Client: The target is the cadherin domain of protocadherin gamma-B6: SRDEYRISLSENLPPGSPVLQVTATDQDEGVNAEINYYFRSTAQSTKHMFSLDEKTGMIKNNQSFDFEDVERYTMEVEAKDGGGLSTQCKVIIEILDENDNSPEI

The starting minibinder is: MELKYSIERISEDEYMIYPYLKKEGKKSLEVKLPFLFKAKYVEKVLKRHGGIPTNKTIEEILKENGVFVEAYLDENGNVIIYAKNYYKYFQ

Consultant: Every structure and binding effect discussed here is predicted, and none is measured.

Client: How does the binder mutant K23R+K27N+K32D+V79A fare?

Consultant: The calculation strongly disfavors it, so the starting design remains our reference, the best so far. There, loop residue K23 forms a salt bridge with target D3, K27 grazes the target, and K32 and V79 pair with target strands through their backbones. Aspartate and alanine may support those strands poorly, but the mutant cannot be placed reliably, leaving the cause open.

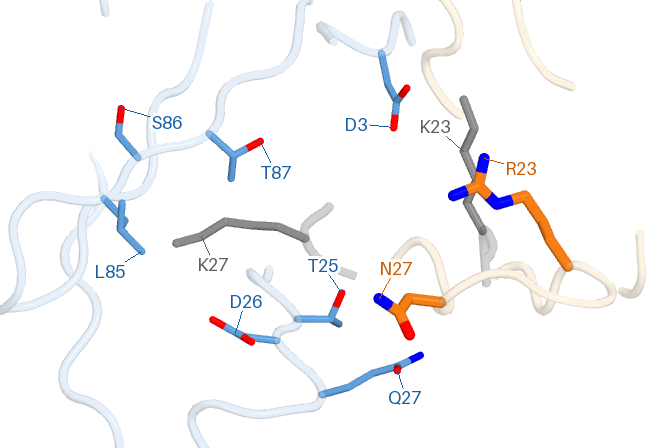
K27N and K23R overlaid on the reference pose near target D3, T25 and T87, with old side chains gray, new ones orange and target residues blue. In every panel, a dashed line is a polar contact in that particular model; the description keeps to bonds found in a majority of the models.

Client: What about K26H+L29H+Y87F+K88S?

Consultant: It is less likely to bind, by the model. Strand residue L29 nestles against target V22, A24, T87, Q88 and C89. Histidine keeps T87 and C89 and reaches D3, but loses the others and a backbone hydrogen bond to target Y5, and the binder shifts. A polar ring may suit this largely nonpolar patch badly, though the peripheral loop substitutions could contribute.

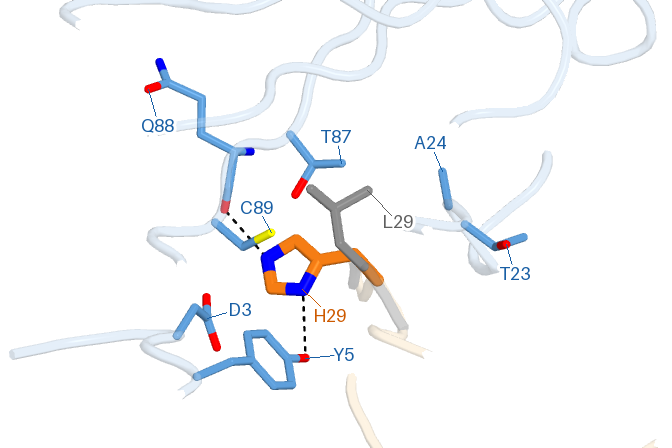
L29H among target Y5, A24, T87 and C89.

Client: And K26D alone?

Consultant: The prediction is essentially unchanged, and the reference stays. This loop lysine only brushes target T25, D26 and Q27, and aspartate only brushes T25, which probably explains why reversing the charge matters little.

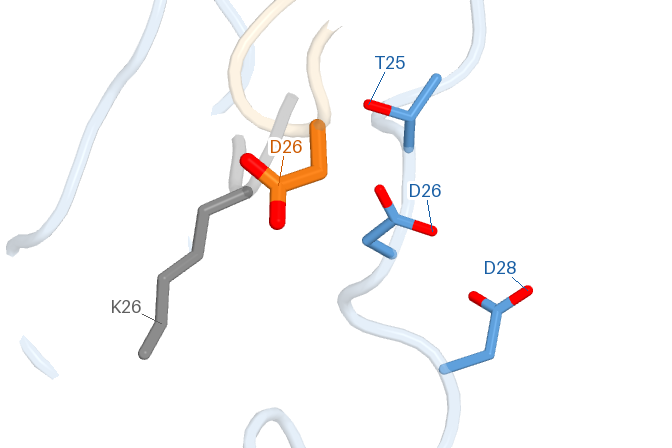
K26D beside target T25, D26 and D28.

Client: What does S28K do?

Consultant: It is favored by the calculation and becomes the reference. This loop position keeps its backbone hydrogen bonds to target T25 while giving up serine's side-chain bond. Elsewhere, binder N85 gains a backbone hydrogen bond to target N12, and binder K23 loses its packing against target D3 but retains the salt bridge. Lysine adds no contact itself, so the benefit may be indirect.

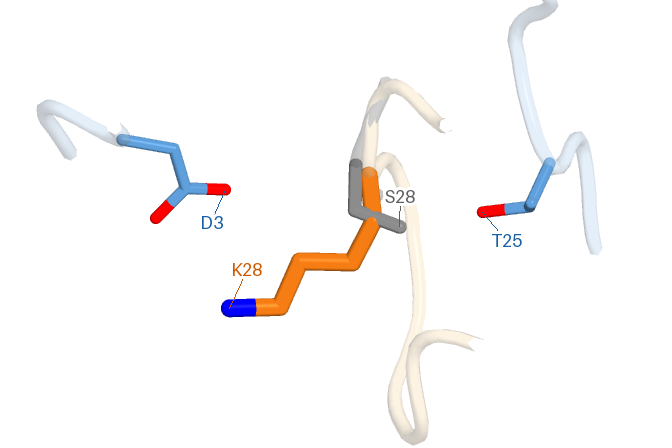
S28K near target D3 and T25.

Client: With K28 carried forward, how is F90Y?

Consultant: The calculation disfavors it. Neither ring makes lasting contact with the target from this loop. Binder K26 gains a salt bridge to target D28 while binder K84 leaves target L96, but the contacts do not show why an added hydroxyl has this effect.

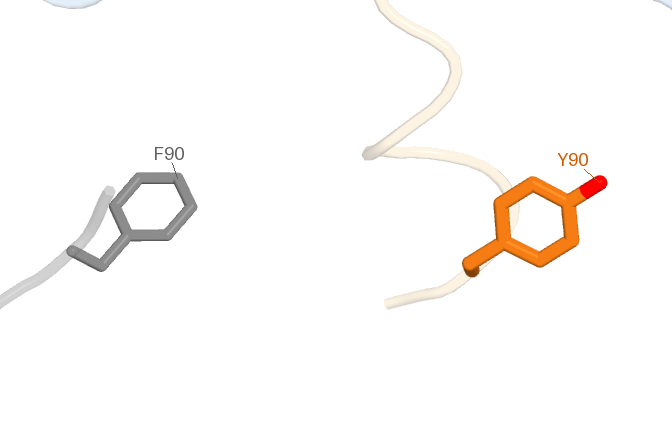
F90Y, with the old binder overlaid on the new pose and no target residue close enough to draw.

Client: What happens with K23E+K28V+A83V+Y86Q?

Consultant: Binding is much less likely, by the model. E23 loses the salt bridge to target D3, plausibly through charge repulsion, and V28 keeps only part of the backbone bonding to target T25. Strand position 83 stops pairing with target S8, and loop position 86 leaves target S102 and P103. The binder also shifts, and no single substitution can be blamed.

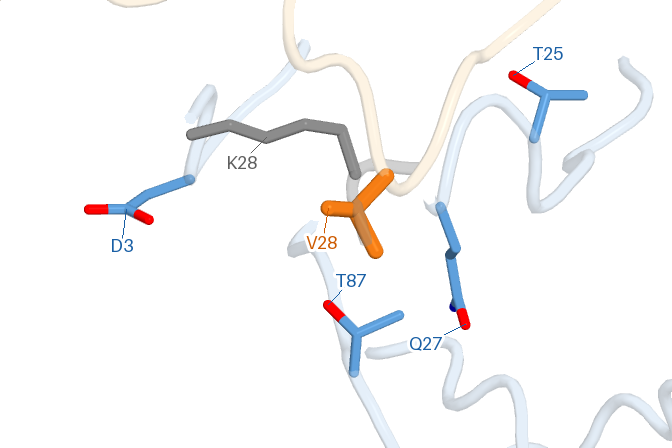
K28V near target D3, T25, Q27 and T87.

Client: How about K26Q+E30L+I80Y+K88R?

Consultant: This mutant is disfavored by the calculation. L30 preserves strand pairing with target T23 but lacks glutamate's contact with T25, while Y80 rests against target R6 as isoleucine does. Loop positions 26 and 88 are marginal either way. Binder K84 also loses target L96, and binder N85 its hydrogen bonds to target S10 and N12, so the cost may be spread out.

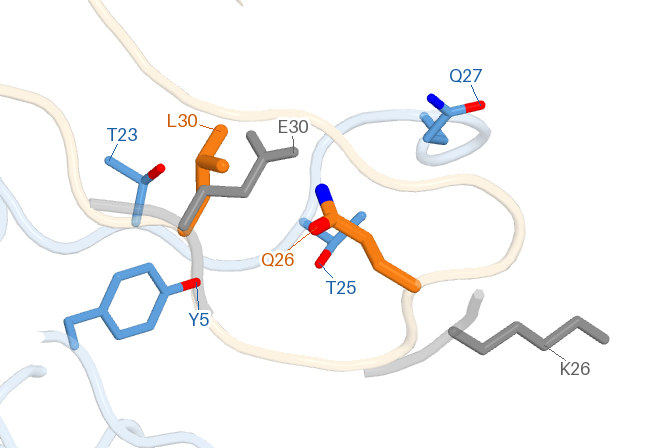
E30L and K26Q with target Y5, T23, T25 and Q27.

Client: And K28S+E30S+A83G+K84R?

Consultant: The model makes it far less likely to bind. S28 restores a hydrogen bond to target T25 but undoes a favored substitution, and S30 no longer lies against T25. R84 still meets target L96. G83 loses backbone pairing with target S8, and binder N85 again loses its bonds. Flexible glycine may loosen that strand, although its effect is not isolated.

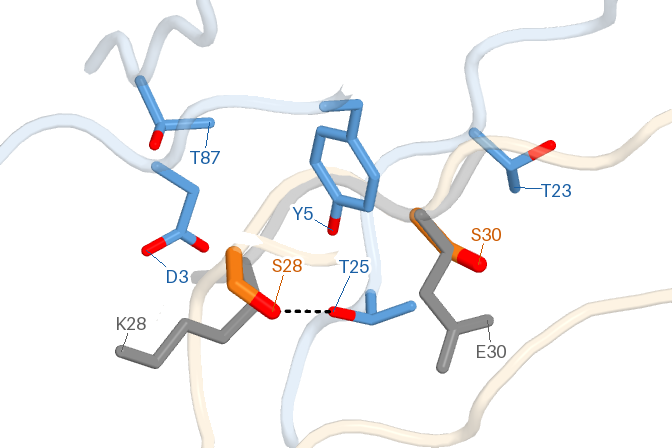
K28S and E30S near target D3, T23 and T25.

Client: What does K23N give?

Consultant: It is about as likely to bind, by the model, and is not kept. Asparagine trades the salt bridge with target D3 for a hydrogen bond to target T25, while binder K84 loses target L96. The bridge therefore seems replaceable, at least by another polar contact.

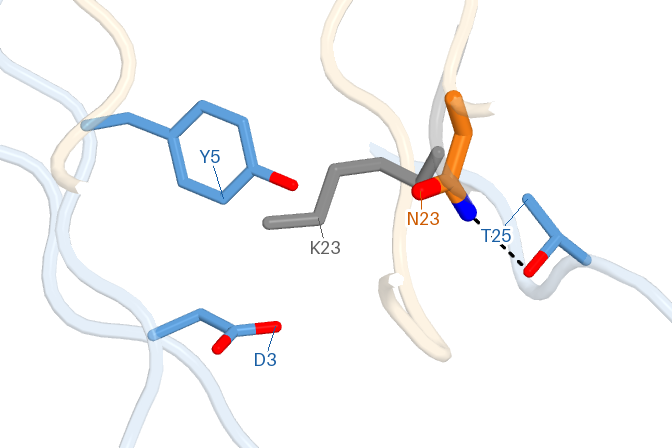
K23N beside target D3, Y5 and T25.

Client: How does E30R+V31L+I80L+I81E compare?

Consultant: It is heavily disfavored by the calculation, with no dependable bound arrangement. In the reference, E30 pairs with target T23, V31 touches target Y5 and L20, and I80 and I81 lie against target R6 and I7 respectively. Removing three beta-branched residues could weaken the binder's strands, and E81 would put charge beside a hydrophobic side chain, but both explanations are inferences.

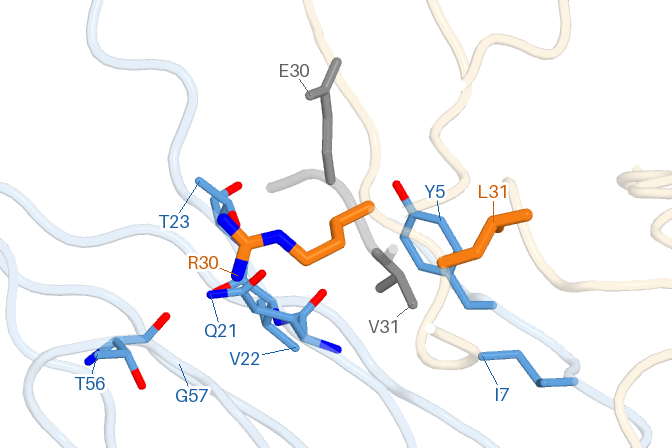
E30R and V31L overlaid on the reference pose near target Y5, I7 and T23.

Client: What about K23Y+K27Y+Y82R+Y86K?

Consultant: By the model, it is much less likely to bind. Y23 cannot form the salt bridge to target D3, and Y27 finds no stable partner. Strand residue R82 still contacts target S8, while K86 meets target I105 instead of S102 and P103. Binder K84 and N85 lose their contacts too, so several losses may add up.

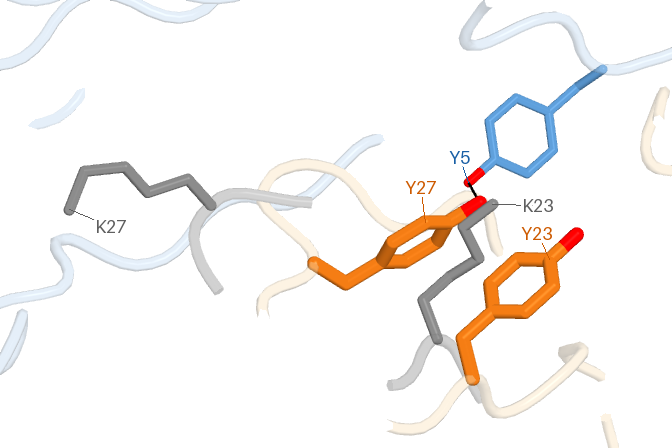
K27Y and K23Y with target Y5, the old binder overlaid on the new pose.

Client: And N78S?

Consultant: The calculation disfavors this one. Serine, like asparagine, sits against target E4 from the binder's strand. Farther along, binder K84 loses target L96 and binder N85 loses its bond to target S10. The shorter side chain may alter how the strand settles, but its own contact does not explain the result.

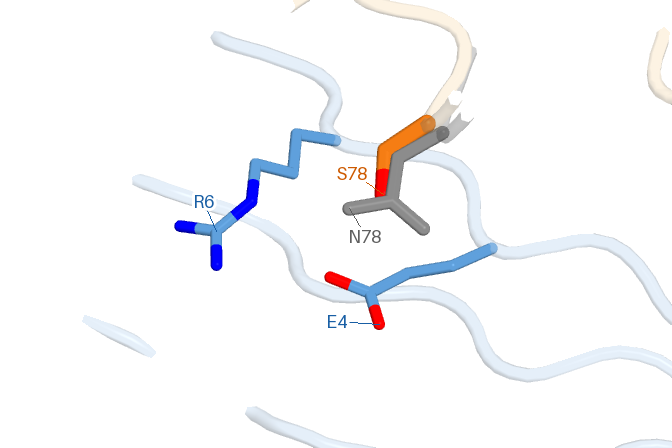
N78S beside target E4 and R6.

Client: What happens with E30Y+V31Y+L33W+F68I?

Consultant: It is strongly disfavored by the calculation, and its placement is uncertain. In the reference, E30 lies against target T25, V31 against target Y5 and L20, L33 against target I7, and F68 against target P103. Three large aromatics in and just after one strand may overcrowd the interface, though F68I could also matter.

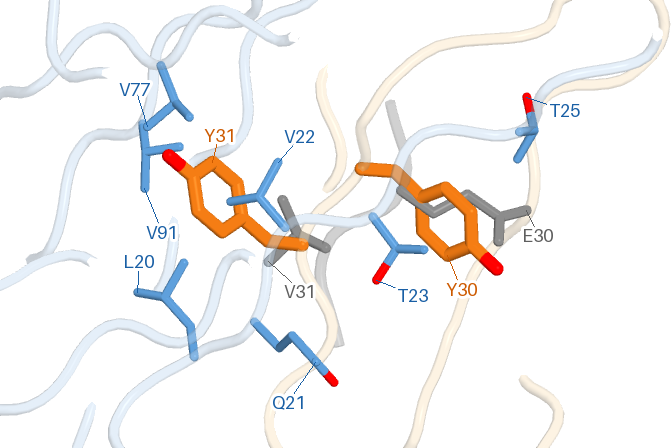
V31Y and E30Y overlaid on the reference pose near target L20, V22, T23 and T25.

Client: How about Y18F+E24D+Y41D+I81Y?

Consultant: This mutant is more likely to bind, by the model, and becomes the reference. Without its hydroxyl, strand residue 18 goes from skimming target Q21 and M58 to sitting against them. Y81 keeps the backbone pairing with target R6 and S8 and offers target I7 an aromatic face. Loop position 24 and helix position 41 have no lasting target contact before or after. Better nonpolar packing may outweigh the bonds lost from binder V79 to target E4 and binder N85 to target S10, but credit belongs to the set.

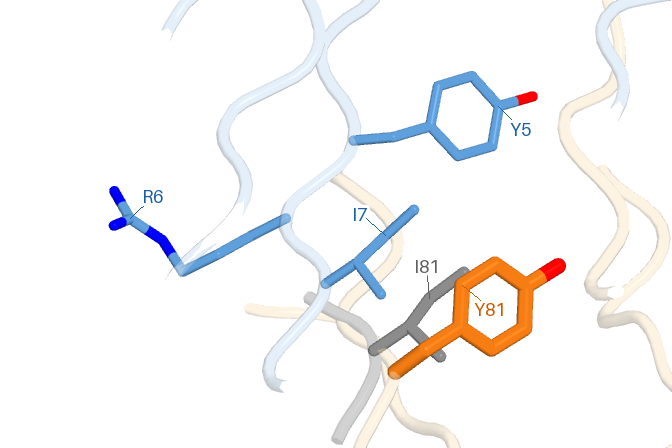
I81Y alongside target Y5, R6 and I7.

Client: On that reference, what does A83V do?

Consultant: The calculation has no real preference, so alanine stays. Valine keeps backbone pairing with target S8, loses it with S10 and gains contact with L9, perhaps an even trade.

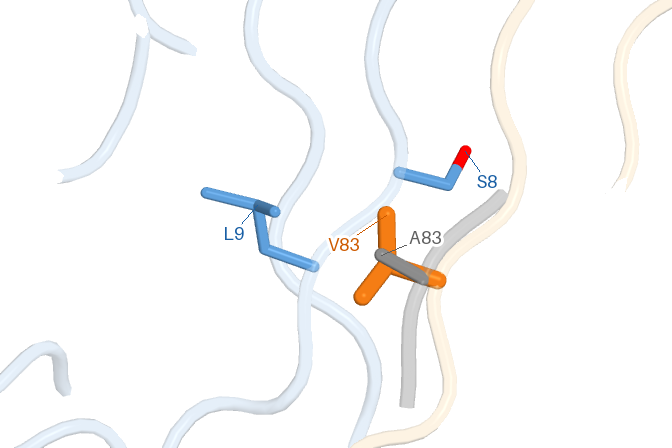
A83V beside target S8 and L9.

Client: And E30Q?

Consultant: Binding becomes far less likely, by the model. Glutamine retains both the pairing with target T23 and the contact with T25. Yet the binder shifts, its P34 leaving target M58 and its A83 unpairing from target S10. Since the side chains are similar in size, the negative charge may matter, although no salt bridge accounts for it.

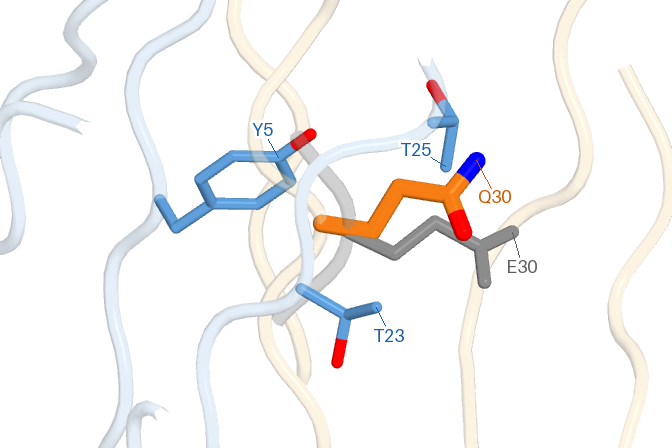
E30Q near target Y5, T23 and T25.

Client: Which design is best overall?

Consultant: The one carrying Y18F+E24D+S28K+Y41D+I81Y, which the calculation strongly favors over the start and whose interface is confidently predicted: MELKYSIERISEDEYMIFPYLKKDGKKKLEVKLPFLFKAKDVEKVLKRHGGIPTNKTIEEILKENGVFVEAYLDENGNVIYYAKNYYKYFQ

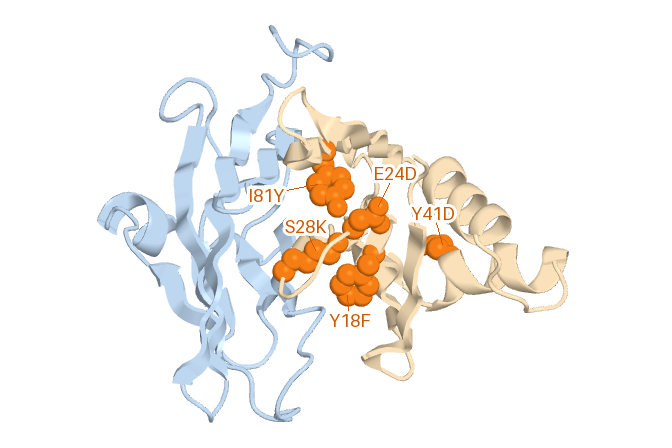
The final complex, with the target pale blue, the binder pale orange and side chains that differ from the start as orange spheres.

Client: So what does this target want from a binder?

Consultant: The predictions favor backbone pairing along two target stretches: binder residues 28 to 32 with target Q21 to T25, and binder residues 79 to 83 with target R6 to S10. Modestly sized nonpolar side chains at binder L29, V31, L33 and P34 cover target V22, Y5, I7 and L20. Single substitutions support lysine over serine at binder position 28, glutamate over glutamine at 30, asparagine over serine at 78 and phenylalanine over tyrosine at 90. The aromatics F18 and Y81 are favored as part of a group.

The binder has some latitude, with lysine or asparagine at 23, lysine or aspartate at 26, and alanine or valine at 83. The predictions argue against replacing its E30 and, less certainly because those substitutions come in groups, against a polar residue at 29, bulky rings at 31 and 33, charge at 81, and weak strand formers at 32, 79 or 83.